Nanobody design against a bacterial plasmid stabilization protein

Target sequence: MIEIVWGPRFKRAYKKKLKQYPEIKQQLSAALNLFAKNPYHPLLKTHKLGGPLKWNYAFSLGYDLRVVFKFLDKEEVFLETIGTHEEVY

Starting nanobody, numbered sequentially along the chain: QVQLQESGGGLVQPGGSLRLSCAASGFTVDDYAMGWFRQAPGKEREFVAASLNPDLRTNYADSVKGRFTISTDNAKNTVYLQMNSLNSGDTAVYYCAASRVFYWRGRRPSRYDYWGQGTQVTVSS

Modelled complex:
């Protein structure tokens, strides 16, 4: 199983989004359980980013939200931030 | 600077209960991942429980699920481990630990930056 590190930008962004959309608590919890087993689980819609974010990936939640992350190694990932398409890209 | 002080250990009969406390100073427990580990004689230190995000996730070792509960009191800046239905396999030194970084699993001792000195829990008839 993959260990998932919460970065400081992710923690701040998540706290803000949780106030706005309380339901993301359950959505993120479910997504991270799937992610820990398989980062490419079909429900996550994980995809690689380009341009200035070429070292990053994103997976999807509701409310047009996505989680941006990077691999630290084959068993550890770092969550960079969470936000809408416009906030992230 | 973060400092951790465990208390509440002692001798208890099988089936009994204890509540361990971990008083934190220097920072709020809300900003840290907080964990409990234990080490029995002749064994490696093992994961017991973690409060990995105060809004989202606790995690428990399979051997303690349903019997132990990690919780926090932010006003006292203290983390608790409520231990119920204790058995001889729970005898160990219990350690409180803190990490500046939140983890989803939080089971690796090497990921924790700060440790208390430990408190002995002994379960005997």
């Amino acid at each position: 199983m993959i260990e998932i590190v919460w970065g400081p930008r992710f923690k701040r962004a998540y706290k803000k989004k949780l106030k706005q959309y309380p339901e993301i608590k359950q959505q993120l919890s479910a997504a991270l359980n799937l992610f820990a087993k398989n980062p490419y689980h079909p429900l996550l819609k994980t995809h690689k980013l380009g341009g200035p974010l070429k070292w990053n990936y994103a997976f999807s939640l509701g409310y047009d939200l996505r989680v941006v992350f990077k691999f630290l190694d084959k068993e550890e990932v770092f969550l960079e931030t969470i936000g809408t398409h416009e906030e992230v890209y | 600077q973060v400092q951790l002080q465990e208390s509440g250990g002692g001798l208890v009969q099988p089936g009994g209960s204890l509540r361990l406390s971990c008083a934190a100073s220097g920072f709020t427990v809300d900003d840290y991942a907080m964990g409990w580990f234990r080490q029995a004689p002749g064994k490696e230190r093992e994961f017991v429980a973690a409060s990995l995000n105060p809004d989202l996730r606790t995690n428990y070792a399979d051997s303690v699920k349903g019997r132990f509960t990690i919780s926090t009191d932010n006003a006292k800046n203290t983390v608790y481990l409520q231990m119920n239905s204790l058995n001889s396999g729970d005898t160990a030194v219990y350690y409180c630990a803190a990490s500046r970084v939140f983890y989803w699993r939080g089971r690796r001792p090497s990921r924790y930056d700060y440790w208390g000195q430990g408190t002995q829990v002994t379960v005997s008839s």

The site spanned the target's strand residues Glu3 to Trp6, nearby Glu76, and helical positions including Lys11, Lys15, Lys25, Ser29 and Asn33. The nanobody's CDR3 paired with the strand backbone, while CDR1 and CDR2 reached the helices. All structures and binding effects here, however plausible, were computed rather than measured. Each trial made swaps in the template, the best nanobody up to that point.

Trial 1. Asn53Ala in CDR2 was combined with Arg100Lys and Arg105Ser in CDR3. Asn53 had rested on target Trp6, Arg100 had grazed target Lys11, and Arg105 had lain against target Met1 and Glu3, bonding to the latter through its backbone. The variant far outperformed the starting design in silico and became the template. Ala53 made no lasting contact, Lys100 formed a backbone hydrogen bond with target Lys11, and Ser105 added a side-chain bond to target Glu3. Binder Asp31 also gained a salt bridge to Lys11. These polar links may have helped, but no swap could be credited individually.

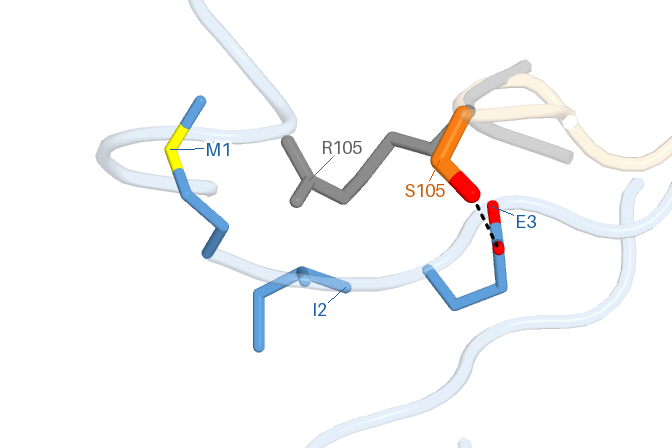
Arg105Ser beside target Met1, Ile2 and Glu3, with the old side chain gray, the new one orange and target residues blue. Throughout, dashed lines are the polar contacts of just the one model drawn; the text counts only contacts that most of the models share.

Trial 2. Arg111Tyr replaced a CDR3 residue that had formed a salt bridge with target Glu76. It scored above the template and was carried forward. The tyrosine lay against target Glu3 and hydrogen-bonded to it, while binder Pro54 gained a backbone bond to target Lys25. A ring covering Glu3 apparently offered more than the flexible charge pair had.

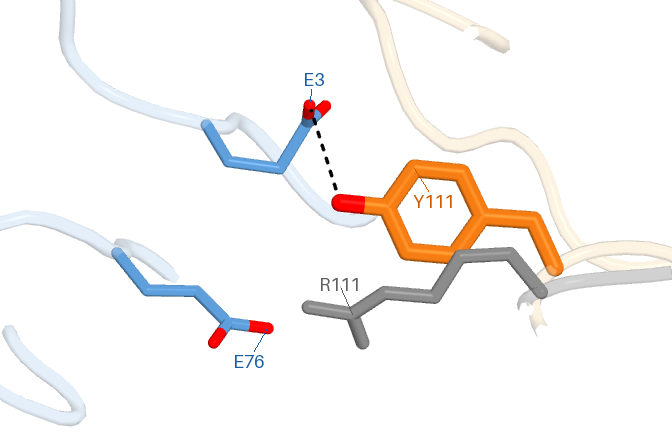
Arg111Tyr with target Glu3 and Glu76.

Trial 3. Arg57Tyr changed a CDR2 residue that had hydrogen-bonded to target Asn33. The swap was expected to reduce affinity sharply. Tyrosine only skimmed target Ser29 and Asn33, and binder Leu56 and Trp104 lost their contacts with Ser29. The rigid ring probably could not reproduce arginine's reach to this helix.

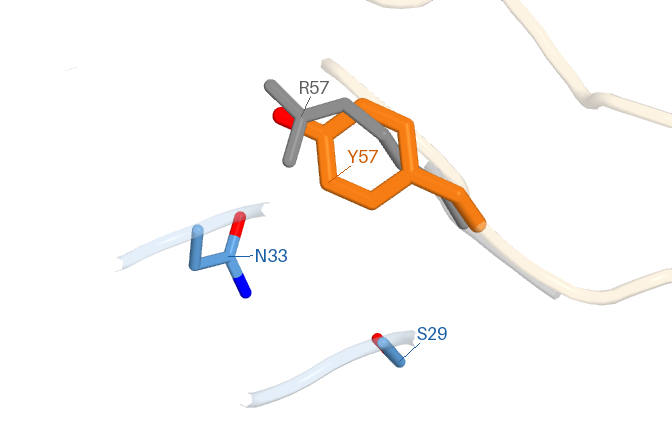
Arg57Tyr with target Ser29 and Asn33.

Trial 4. Asp31Glu lengthened a CDR1 residue that had made salt bridges with target Lys11 and Lys15, plus a backbone bond to Lys11. This variant underperformed in silico. Glutamate retained only the Lys15 bridge, suggesting that the shorter acid was better placed to engage both lysines.

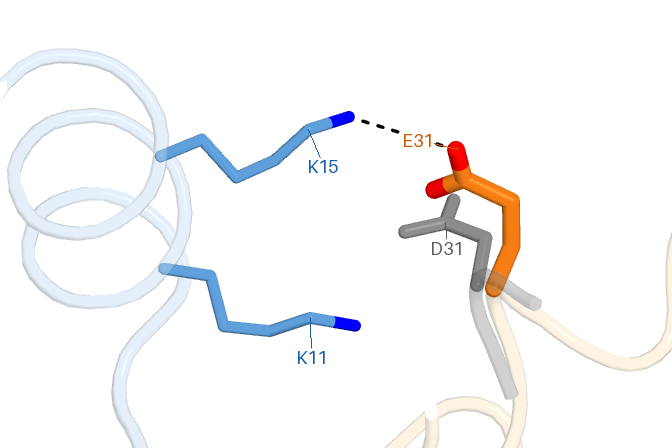
Asp31Glu with target Lys11 and Lys15.

Trial 5. Ser105Asp altered the serine bonded to target Glu3 through both backbone and side chain. The design scored far below the template, and no reliable binding arrangement emerged. Repulsion between neighboring carboxylates was a likely cause.

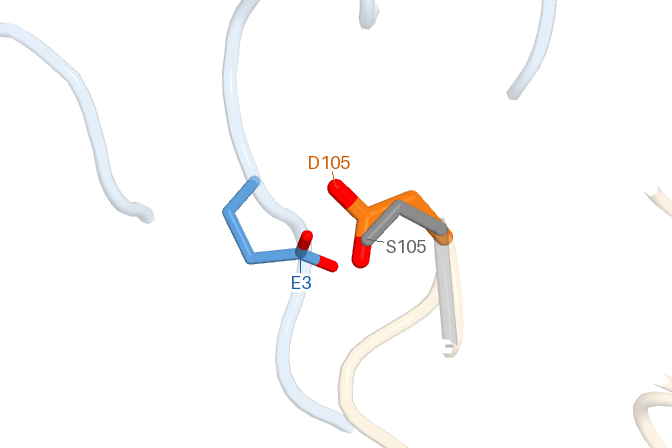
Ser105Asp near target Glu3, overlaid on the template's pose.

Trial 6. Phe102Ser, Ser105Ala and Tyr111Asp were made together in CDR3. Phe102 had paired with the backbone of target Trp6 and pressed against Trp6 and Lys11, while the other two had bonded to target Glu3. A large loss of affinity was predicted, and the nanobody could not be placed with confidence. Removing rings and hydroxyls or adding an acid near Glu3 could each have contributed.

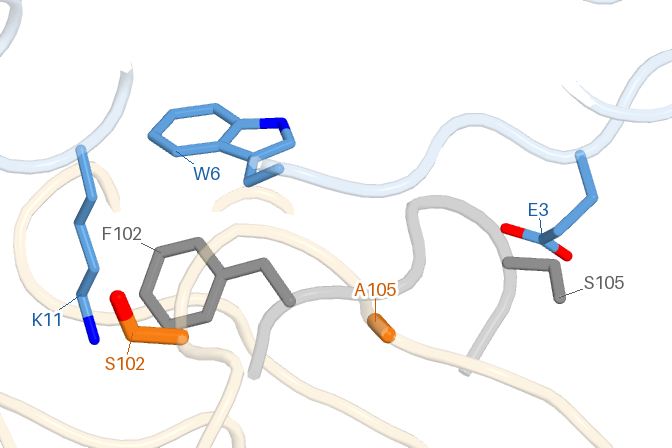
Phe102Ser and Ser105Ala with target Glu3, Trp6 and Lys11, overlaid on the template's pose.

Trial 7. Leu56Gln and Arg57Lys in CDR2 accompanied Ser105Tyr. Leu56 had touched target Trp6 and made a backbone bond to target Ser29, Arg57 had bonded to target Asn33, and Ser105 to target Glu3. The combination underperformed badly in silico. Gln56 had no persistent partner, and Lys57 merely brushed Asn33. Tyr105 kept the backbone bond and leaned on target Glu3 and Ala36, while binder Asp31 lost its bridge to target Lys15. A looser hold on the helices was plausible, though the swaps were not separated.

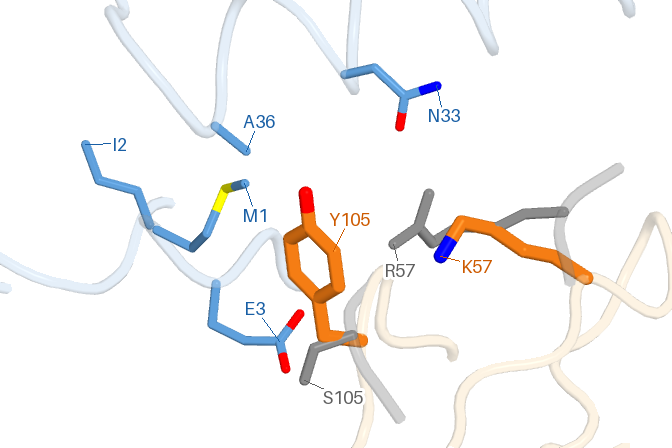
Ser105Tyr and Arg57Lys with target Glu3, Asn33 and Ala36.

Trial 8. Tyr103Ala removed a CDR3 ring that had lain over target Glu3 and Val5. It scored about level with the template, which was retained. Alanine still touched Glu3, so the ring and its Val5 contact seemed to contribute little.

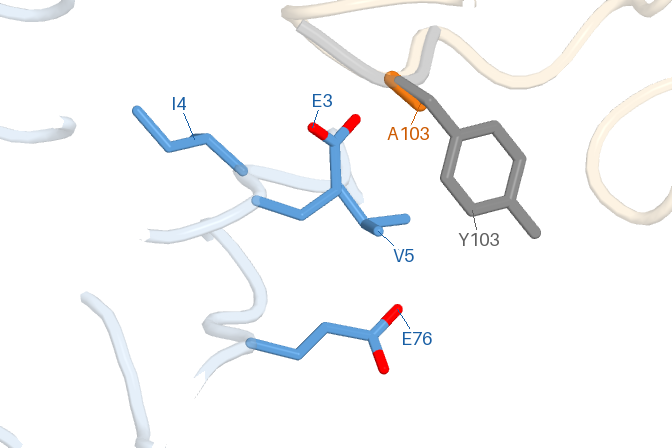
Tyr103Ala with target Glu3, Ile4 and Val5.

Trial 9. Lys100Asp, Ser105Asn and Tyr111His changed the residue whose backbone had bonded to target Lys11 and two partners of target Glu3. Together they were expected to reduce affinity substantially. Asp100 scarcely reached Lys11, and His111 touched Glu3 without a hydrogen bond. Asn105 bonded to the backbone of target Ile2 and kept its own backbone link to Glu3. CDR2 also lost backbone bonds to target Lys25 and Ser29, leaving several possible causes.

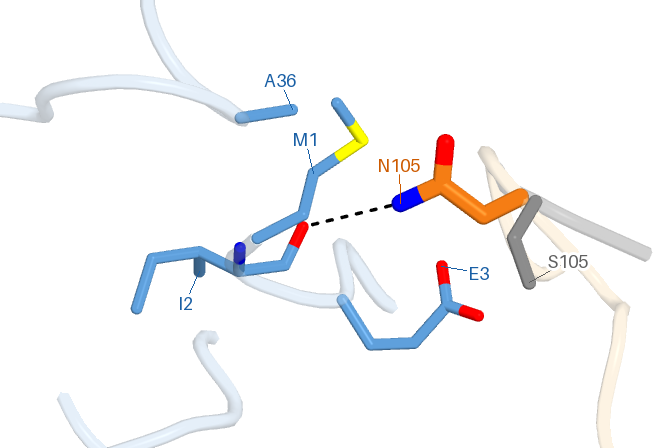
Ser105Asn with target Met1, Ile2, Glu3 and Ala36.

Trial 10. Ser105Asn was tried alone, replacing the hydroxyl bonded to target Glu3. Predicted affinity was essentially unchanged, and the template kept serine. Asparagine again reached the backbone of target Ile2, perhaps offsetting the bonds to Glu3 lost by the side chains of binder residues 105 and 111. The same CDR2 bonds disappeared as in trial 9, so that earlier drop more likely involved Asp100, His111 or the combination.

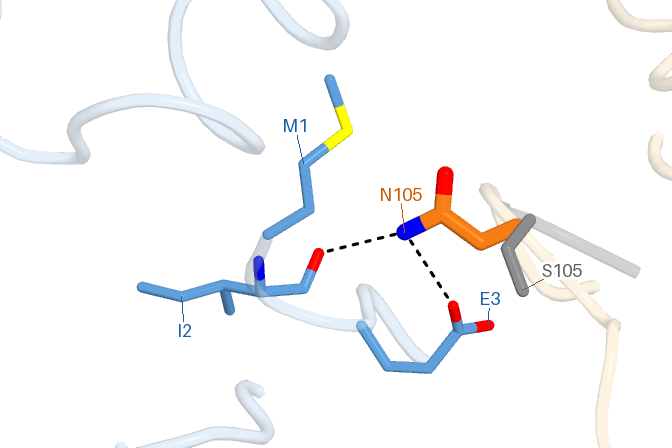
Ser105Asn with target Met1, Ile2 and Glu3.

Trial 11. Phe102Tyr, Tyr103Pro and Tyr111Val changed rings that had contacted target Trp6 and Lys11, Glu3 and Val5, and Glu3, respectively. The result scored far below the template and yielded no dependable model of the complex. Proline may have distorted the paired strand, but the added hydroxyl at 102 or the missing ring at 111 could also have mattered.

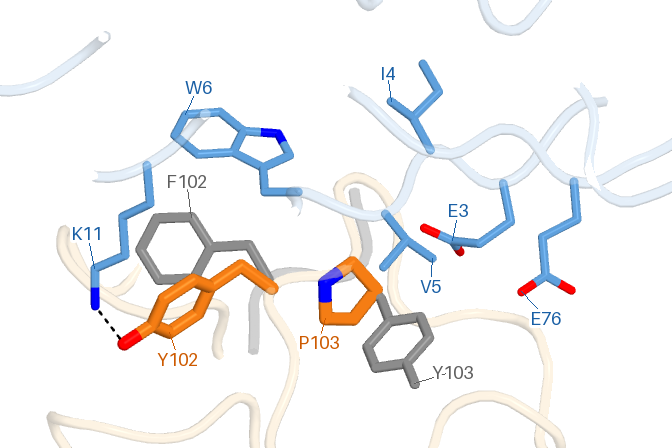
Phe102Tyr and Tyr103Pro with target Glu3, Val5, Trp6 and Lys11.

Trial 12. Phe102Asn put a small polar side chain where the ring had met target Trp6 and Lys11. This single swap underperformed heavily in silico, leaving the binding position uncertain. An amide was probably a poor partner for tryptophan's ring and lysine's hydrocarbon stem.

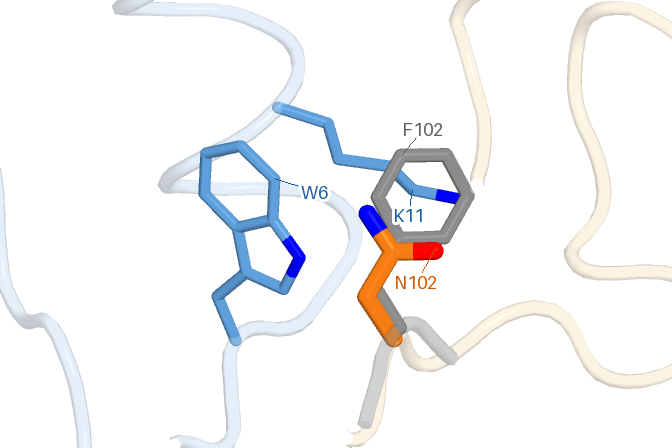
Phe102Asn with target Trp6 and Lys11.

Trial 13. Phe102Leu placed an aliphatic side chain at the same contact with target Trp6 and Lys11. It was expected to reduce affinity greatly. Leucine preserved the backbone pairing and side-chain contact with Trp6 but lost Lys11. Hydrophobicity alone seemed insufficient without phenylalanine's broad, flat surface.

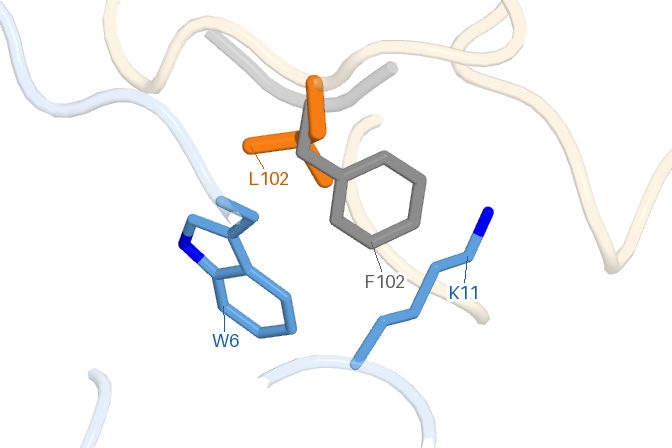
Phe102Leu with target Trp6 and Lys11.

Trial 14. Leu56Met, Ser105Asn and Tyr111Trp were combined. Leu56 had contacted target Trp6 and Ser29, and the other two had bonded to target Glu3. The variant scored far below the template. Met56 spread across target Trp6, Tyr14, Lys25, Leu28 and Ser29, and Asn105 again bonded to target Ile2. Trp111 left Glu3 and only grazed target Glu76. Since Asn105 alone had been neutral, the displaced ring was a reasonable suspect, although Met56 could not be excluded.

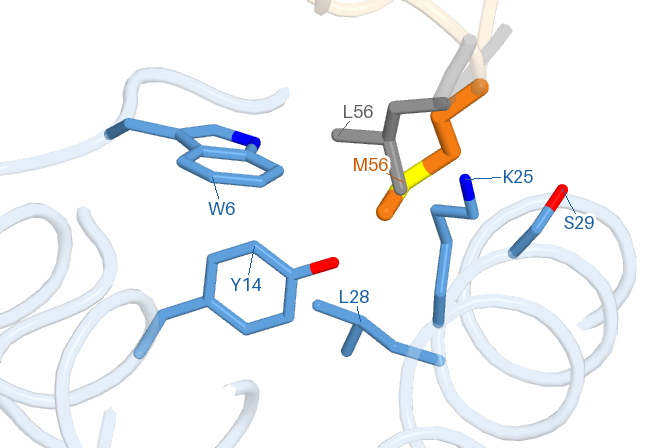
Leu56Met with target Trp6, Tyr14, Lys25, Leu28 and Ser29.

Trial 15. Ala33Met enlarged a CDR1 residue that had no stable contact with the target. It outperformed the template in silico and replaced it. Methionine also stayed clear of the target, and binder Leu56 lost its backbone bond to target Ser29. The contacts did not explain the gain, though better support for the loops was one possibility.

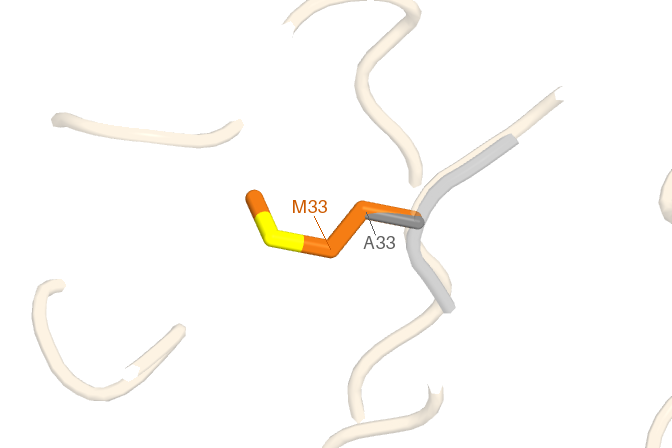
Ala33Met, with no target residue close enough to be drawn.

Trial 16. Leu56Ile moved the branch point of a side chain resting on target Trp6. The design scored about the same as the template, and leucine stayed. Isoleucine touched target Trp6, Tyr14, Lys25, Leu28 and Ser29 and restored the backbone bond to Ser29. Wider contact with this patch evidently brought no net benefit.

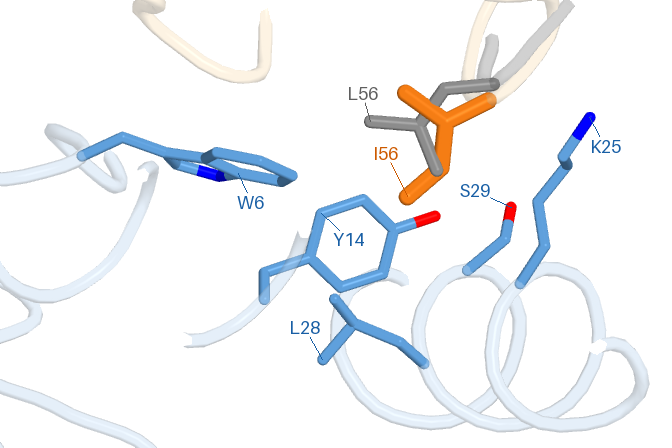
Leu56Ile with target Trp6, Tyr14, Lys25, Leu28 and Ser29.

The best design came from trial 15 and carried Ala33Met, Asn53Ala, Arg100Lys, Arg105Ser and Arg111Tyr. It far outperformed the starting nanobody in silico, with a confidently modelled interface.

Final sequence: QVQLQESGGGLVQPGGSLRLSCAASGFTVDDYMMGWFRQAPGKEREFVAASLAPDLRTNYADSVKGRFTISTDNAKNTVYLQMNSLNSGDTAVYYCAASKVFYWSGRRPSYYDYWGQGTQVTVSS

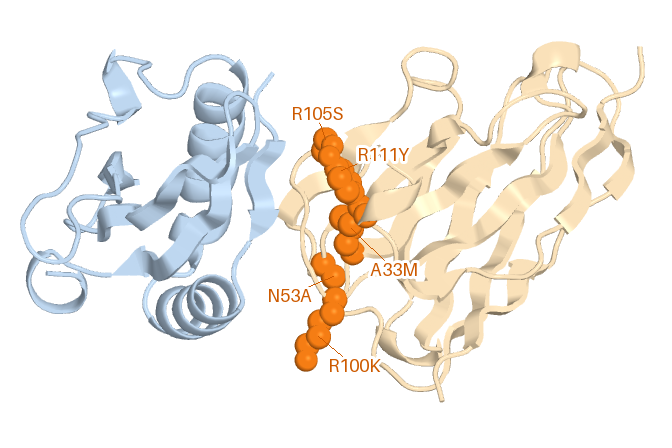
The final complex, with the target pale blue, the binder pale orange and side chains differing from the start as orange spheres.

The predictions favored a CDR3 paired with the target's Glu3 to Trp6 strand, with Phe102 covering target Trp6 and Lys11. Binder Trp104, never swapped, linked that strand to target Ser29, Leu32 and Asn33. Near target Glu3, they favored a small, neutral polar residue at binder position 105, either serine or asparagine, and tyrosine at 111. Along the helices, they preferred binder Asp31 for target Lys11 and Lys15, and binder Arg57 for target Asn33. Binder Lys100 contacted Lys11 through its backbone but was never tested alone.

Elsewhere on the binder, position 56 accepted leucine or isoleucine, position 103 tolerated alanine, and Met33 helped without touching the target. The clearest changes to avoid, by these predictions, were an acid at 105, leucine or asparagine at 102, tyrosine at 57 and a longer acid at 31.